The target is small ribosomal subunit protein bS16 from Sandaracinaceae.

Target sequence: MVKIRLARAGSKKRPFYHIVVTDKQNARDGRFIEQIGLYDPSKPDADARVDQDRMAYWVGVGAQVSPRVLKVSRAAAGAQAQA

Starting binder sequence: GEEEEELEEELLLIKIAIRIAVRAYRRFRRYLRRLLRRGLISRREFRRAVNTAYYFLLDIRAILNELEEAAEEEEEEEQ

Computed backbone of the complex, before any changes:
Amino acid sequence: MVKIRLARAGSKKRPFYHIVVTDKQNARDGRFIEQIGLYDPSKPDADARVDQDRMAYWVGVGAQVSPRVLKVSRAAAGAQAQA
Amino acid sequence: GEEEEELEEELLLIKIAIRIAVRAYRRFRRYLRRLLRRGLISRREFRRAVNTAYYFLLDIRAILNELEEAAEEEEEEEQ
Repeated sequence: MVKIRLARAGSKKRPFYHIVVTDKQNARDGRFIEQIGLYDPSKPDADARVDQDRMAYWVGVGAQVSPRVLKVSRAAAGAQAQA
Repeated sequence: GEEEEELEEELLLIKIAIRIAVRAYRRFRRYLRRLLRRGLISRREFRRAVNTAYYFLLDIRAILNELEEAAEEEEEEEQ
């Protein structure tokens, strides 16, 4: 089962996340299929970078999307529409 | 149980529908990109149109998350 989730990067004091597509059974090994975005929790969610085309593709093939990624994706899309 | 099977069938139908919707979304965005390149729409118009369709897909995915969680809970209770 494929899931889109946040993958921790950066340091303990300045955590930073990649938005990644993973196989749920292999996610614990740090392996992922594709990186589709970046999320910095110290900044507004609207500043996140999410590749909308890749998100749509994986959603269409049945990938689950974590609630946090859904929230971040909405905020990022809204900011892009207003700019 | 029969209730679990009915829920799984409904989930399958919804997943087929979202697959079709995503394909339509990608074709729509390609078409809009061509209009943008030709100067027939502005960047703002392009982004608004694409985002309207994109929000719809995210909403459907969120609903599917809730339904999949409910189906998993019923499966666990039947054990």

All structures and binding effects described here are computed predictions, and none has been measured.

## Trial 1

V22F+R26P+L58F is predicted to bind far more weakly than the starting design, which remains the current lead. In the binder's first helix, V22 rests against target A56 and G60, and R26 forms a salt bridge with target D53. In its second helix, L58 lies against target S73 and R74. The variant cannot be placed reliably, so its contacts are unknown. Proline removes a charge and tends to break helices, while either phenylalanine may crowd its site.

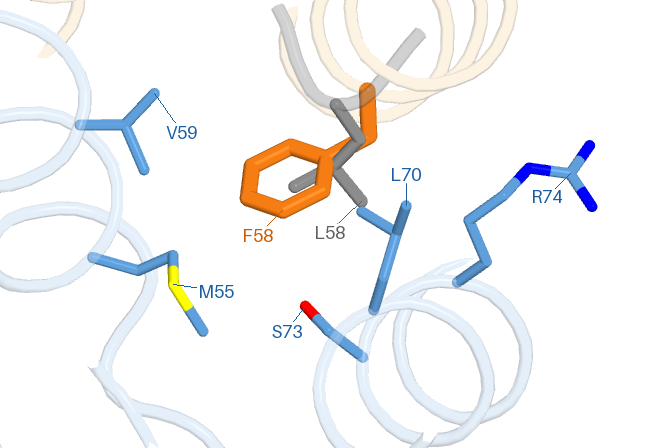
L58F near target M55, V59, L70, S73 and R74, with the old side chain gray, the new one orange and target residues blue. These views use one predicted model apiece and draw its polar contacts as dashes; the text follows the consensus of the predictions, so the two can differ.

## Trial 2

Y25R+R29Q+N51E is predicted to strongly disfavor binding and is set aside. In the current lead, Y25 covers target A56, R29 pairs with target D53, and N51 hydrogen-bonds to target Q52 and the backbone of A77. No dependable binding geometry emerges for the variant. Plausibly, it suffers from losing a salt bridge while bringing new charges beside the target's nonpolar alanines.

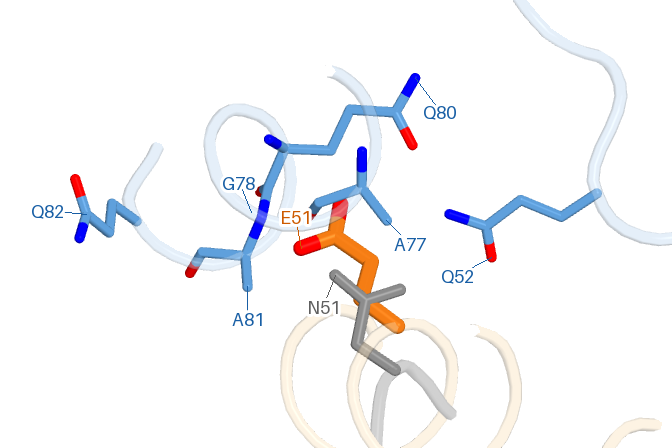
N51E laid onto the earlier pose, near target Q52, A77, Q80 and A81.

## Trial 3

R26K+L58F+R61F is highly unfavorable for predicted binding and is not kept. Binder R61 lies across target V59, V65 and L70 and hydrogen-bonds to the backbone of target A63. The variant's position is unresolved. Lysine preserves the charge at binder position 26, so suspicion falls more readily on the two rigid rings, which must fit a turn apart on the same helix face. Neither is tested alone.

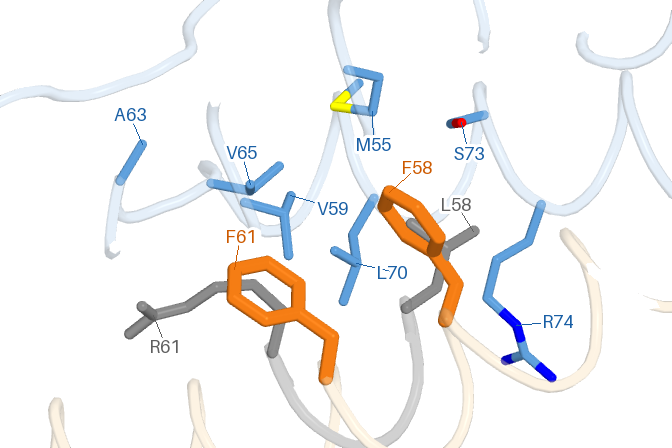
R61F and L58F near target V59, A63, V65, L70 and R74.

## Trial 4

Against the current lead, R29F+R47P+L57F gives weaker predicted binding and is dropped. Binder R47 hydrogen-bonds to the backbone of target Q80 and A83, whereas binder L57 only grazes target A56. The model offers no trustworthy arrangement for the variant. Phenylalanine cannot reproduce the binder R29 salt bridge, and proline may distort the second helix as well as removing the R47 hydrogen bonds.

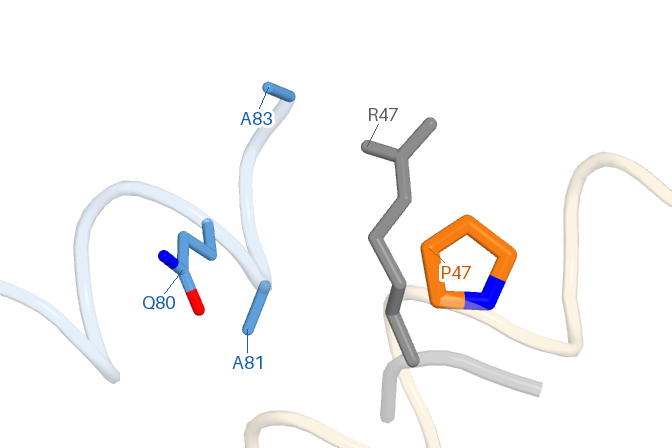
R47P laid onto the earlier pose, near target Q80, A81 and A83.

## Trial 5

N51T+Y54Q+N65D has a roughly neutral influence on predicted binding, and the current lead stands. Binder T51 loses the asparagine's hydrogen bonds and merely brushes target A77. Binder Y54 lay against target Q52, M55 and A77, but Q54 meets target V59 instead. Binder D65 gives up a hydrogen bond to the backbone of target V65.

The whole binder also shifts. Its I18 leaves target V59, and its V22 and Y25 leave target A56. In exchange, Y25 reaches target V59 and G60, and R26 hydrogen-bonds to the G60 backbone. These new contacts may offset the losses, so the result does not show that the replaced residues are dispensable in the original pose.

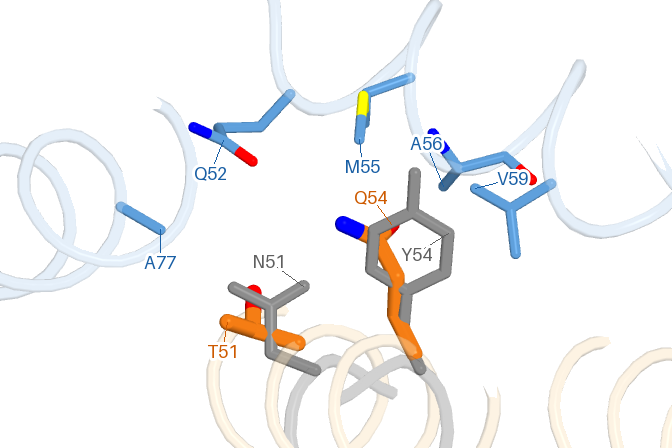
Y54Q and N51T, with the old binder laid onto the new pose, near target Q52, M55, V59 and A77.

## Trial 6

R48A+Y54H+E68D is very unfavorable for predicted binding and is discarded. Binder R48 and E68 are peripheral, making only glancing contact with target A81 and Q64, respectively. Binder Y54 is much more engaged, and a smaller, more polar histidine may cover target M55 less well. This is tentative, since the variant has no reliable placement and polar glutamine was tolerated there in a shifted pose.

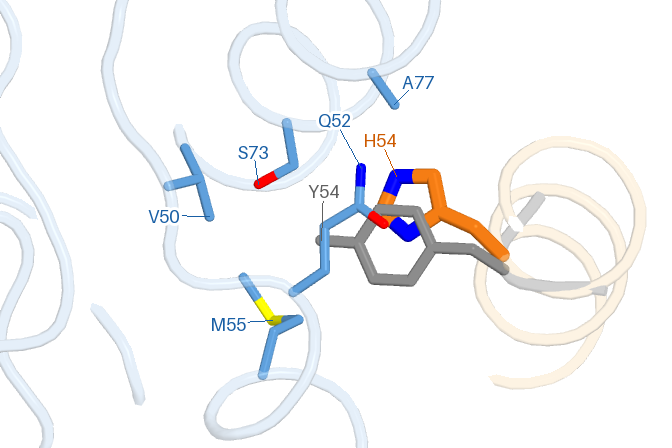
Y54H laid onto the earlier pose, near target Q52, M55 and A77.

## Trial 7

Relative to the current lead, R47L+R48V+E68Y is expected to bind much more weakly and is not adopted. How it would sit is uncertain. Leucine cannot donate the hydrogen bonds that binder R47 makes to the target's C-terminal backbone, and valine favors helices less than arginine does. Still, the few original contacts do not fully explain so large a decline.

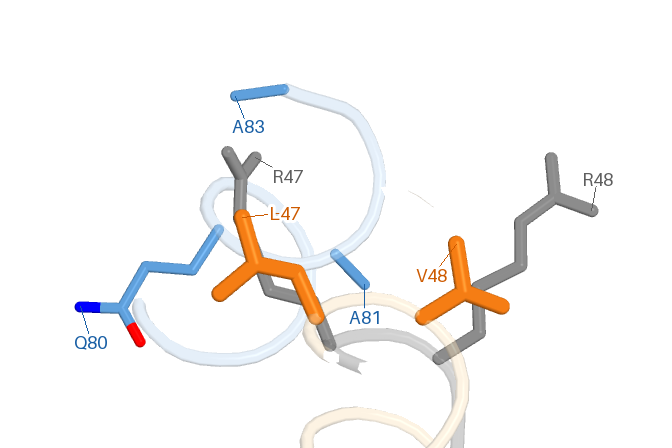
R47L and R48V laid onto the earlier pose, near target Q80, A81 and A83.

## Trial 8

V22G+R29H+L58F heavily disfavors binding in the prediction and is rejected. No credible complex is obtained. Glycine removes the binder side chain that meets target A56 and G60 and loosens the helix, while mostly uncharged histidine is a poor partner for target D53. L58F again accompanies a large loss, though always alongside other potentially damaging changes.

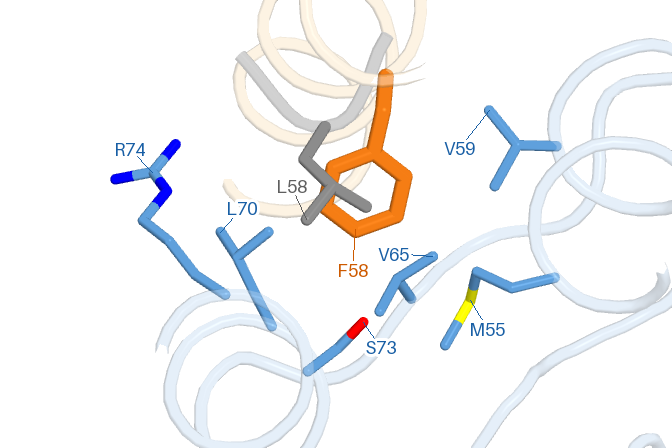
L58F near target M55, V59, V65, L70, S73 and R74.

## Trial 9

R26Q+N51S+Y54F is unfavorable for predicted binding, leaving the current lead in place. The variant's contacts cannot be assigned with confidence. Glutamine forfeits the charge pairing of binder R26 with target D53, serine shortens the polar side chain facing target Q52, and phenylalanine keeps the ring beside target M55 but lacks a hydroxyl. This trial alone cannot separate their effects.

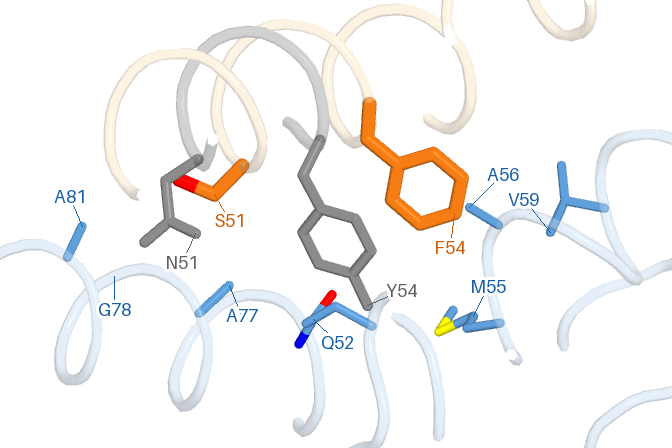
Y54F and N51S near target Q52, M55, A77 and A81.

## Trial 10

R29D+N51L+L57E is modelled as far weaker than the current lead and goes no further. Its placement is again unclear. Aspartate puts a negative charge where binder R29 attracted target D53, inviting repulsion. Leucine cannot make the hydrogen bonds of binder N51, and glutamate adds another acid near target A56.

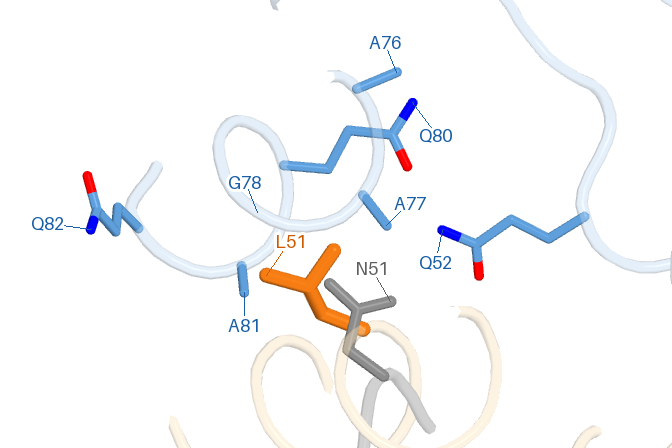
N51L laid onto the earlier pose, near target Q52, A77, Q80 and A81.

## Trial 11

I18L+Y54F+Y55L strongly favors predicted binding, and the variant becomes the current lead. Binder L18 keeps the contact with target V59. Binder F54 stays against target Q52 and M55 but leaves A77. Binder L55 still lies on target R74 and A77, without the tyrosine's hydrogen bonds to the backbone of R74 and G78. Nearby, binder N51 trades its hydrogen bond to target A77 for contact with target Q80.

The gain therefore comes despite lost hydrogen bonds. One possible explanation is that nonpolar side chains fit this face of the target without the cost of stripping water from two hydroxyls. No single change can be credited, although Y54F is evidently compatible with improvement despite its presence in trial 9.

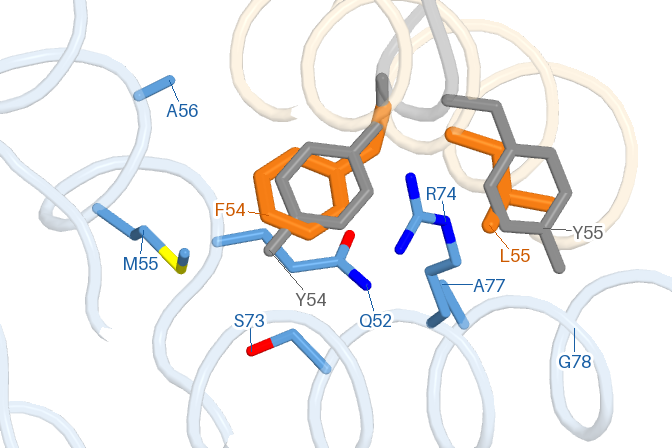
Y54F and Y55L near target Q52, M55, R74, A77 and G78.

## Trial 12

Y25F+N51S+R61L is favorable for predicted binding and is carried forward as the current lead. Binder F25 retains target A56 and adds Q52. Binder S51 keeps the hydrogen bond to target Q52 and gains one to Q80. Binder L61 meets the same target V59, V65 and L70 as the arginine did, and probably suits this hydrophobic patch because it brings no charge.

Elsewhere, binder R48, L55 and L57 gain contact with target A83, G78 and A56, respectively, while binder L58 loses target M55. The benefit belongs to the set. Both N51S and Y54F are now in the current lead, which points to R26Q as the likely liability in trial 9, though the backgrounds differ.

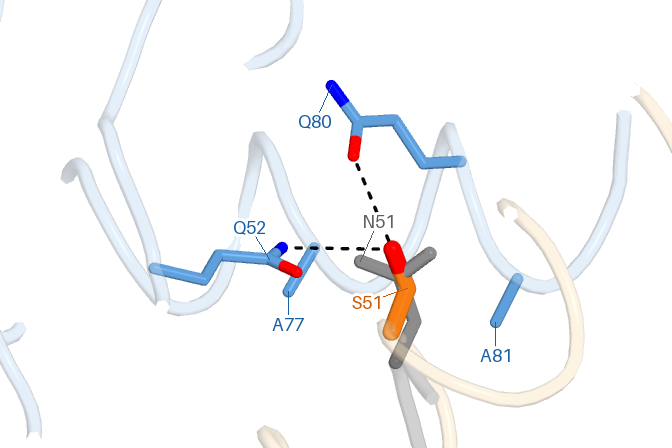
N51S near target Q52, A77, Q80 and A81.

## Trial 13

Compared with the current lead, R48L+F54L+L57A has much weaker predicted binding and is not retained. Binder L48 touches target A81 in place of A83. Binder L54 keeps target Q52 but no longer reaches M55, and binder A57 loses steady contact with the target. Binder L55 also leaves target G78, and binder N65 loses its backbone hydrogen bond to target V65. Smaller side chains appear to leave the middle of the interface underfilled.

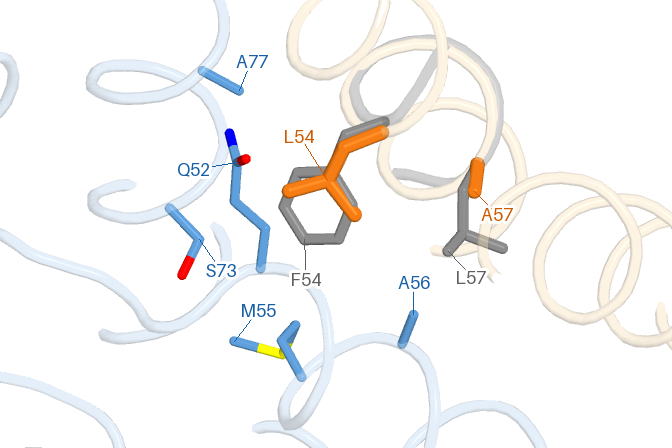
F54L and L57A near target Q52, M55 and A56.

## Trial 14

L57D+L58V+N65T is computed to sharply disfavor binding, so the current lead is unchanged. The variant has no well-defined position on the target. Aspartate brings a charge to the nonpolar contact with target A56, and valine may be too short to span target L70, S73 and R74 as binder L58 does. Threonine may miss the target V65 backbone, and all three replacements are relatively poor helix formers.

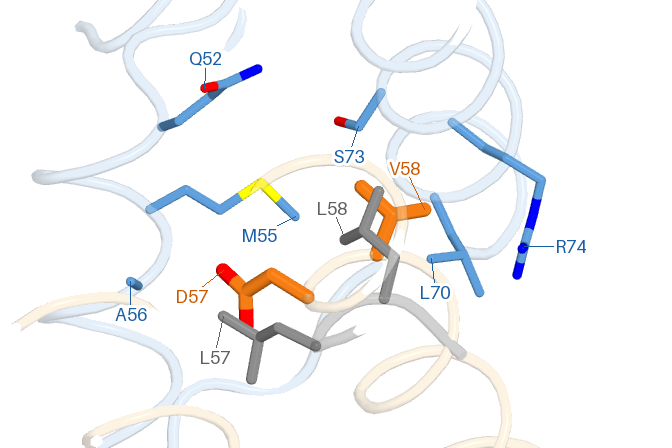
L58V and L57D laid onto the earlier pose, near target A56, L70, S73 and R74.

## Trial 15

R47I+R48H+L58Y is markedly unfavorable for predicted binding and is left behind. Binder I47 only skims target Q80, as R47 now does in the current lead, and binder H48 exchanges contact with target A83 for a hydrogen bond to the A81 backbone. Binder Y58 keeps the leucine's partners and adds target A77. However, binder F25 and S51 lose their contact and hydrogen bond, respectively, with target Q52, and binder L57 leaves target A56. The larger ring may pry these neighboring contacts apart, a reading consistent with the L58F variants.

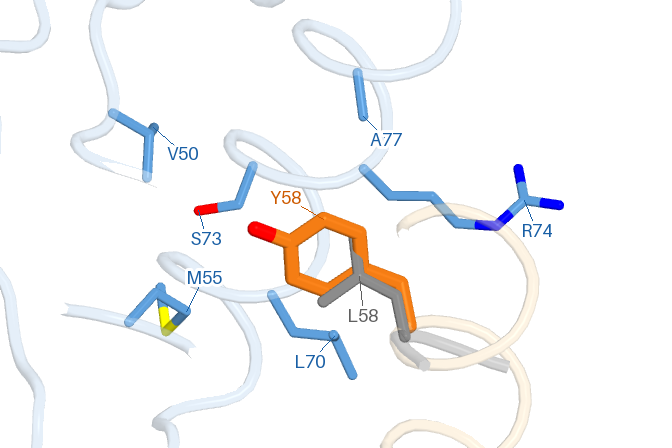
L58Y near target M55, L70, S73, R74 and A77.

## Trial 16

S51V+F54A+L61N is predicted to be far weaker than the current lead and is not taken up. No convincing complex results. Valine lacks the hydroxyl with which binder S51 bonds to target Q52 and Q80, alanine removes the ring covering target M55, and asparagine places a short polar group against target V59, V65 and L70.

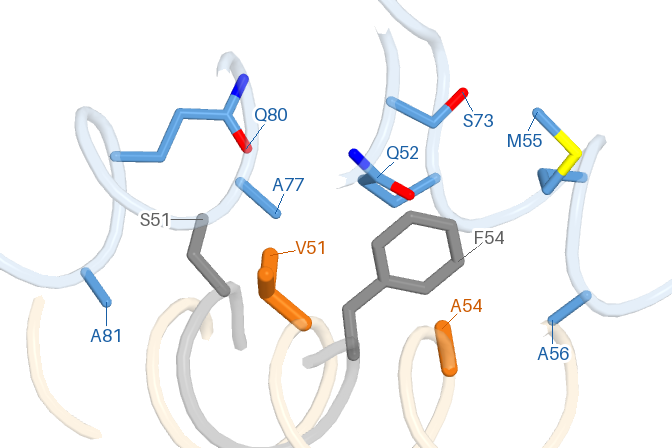
S51V and F54A near target Q52, M55, A77 and Q80.

## What the predictions favor

The best design is that of trial 12, which carries I18L+Y25F+N51S+Y54F+Y55L+R61L. Its interface is modelled with confidence, and its predicted binding is far stronger than that of the starting design.

Final binder sequence: GEEEEELEEELLLIKIALRIAVRAFRRFRRYLRRLLRRGLISRREFRRAVSTAFLFLLDILAILNELEEAAEEEEEEEQ

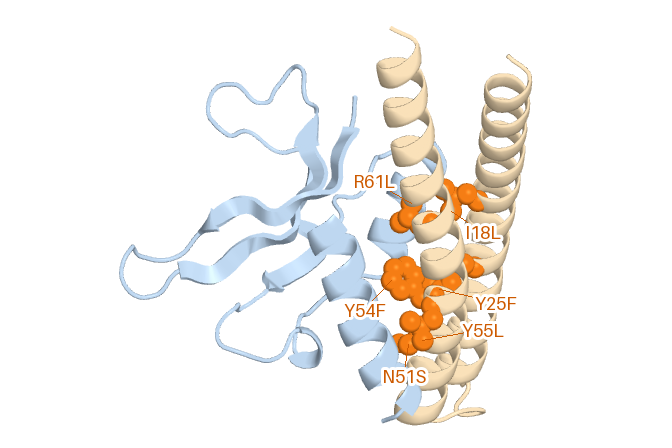
The final complex, with the target pale blue, the binder pale orange and side chains that differ from the start as orange spheres.

The predictions favor a largely nonpolar face of closely matched side chains. Binder L18, V22, F25 and L57 cover target A56, V59 and G60, and binder F54 lies against target Q52 and M55. Leucines at binder positions 55, 58 and 61 cover the target surface around V65, L70, R74 and A77.

Polar residues complete the interface. The preferred design has a small hydrogen-bonding serine at binder position 51 for target Q52 and Q80, and binder N65 for the target V65 backbone. Binder R26 and D59 form salt bridges with target D53 and R74, respectively, and binder R29 stays in contact with D53.

Because changes were always combined, individual preferences remain inferences. The predictions argue against helix-breaking proline or glycine, replacing the arginines near target D53, and acids at binder position 57. They also disfavor aromatic rings or a shorter side chain at binder position 58, shrinking F54 to leucine or alanine, and nonpolar residues at position 51.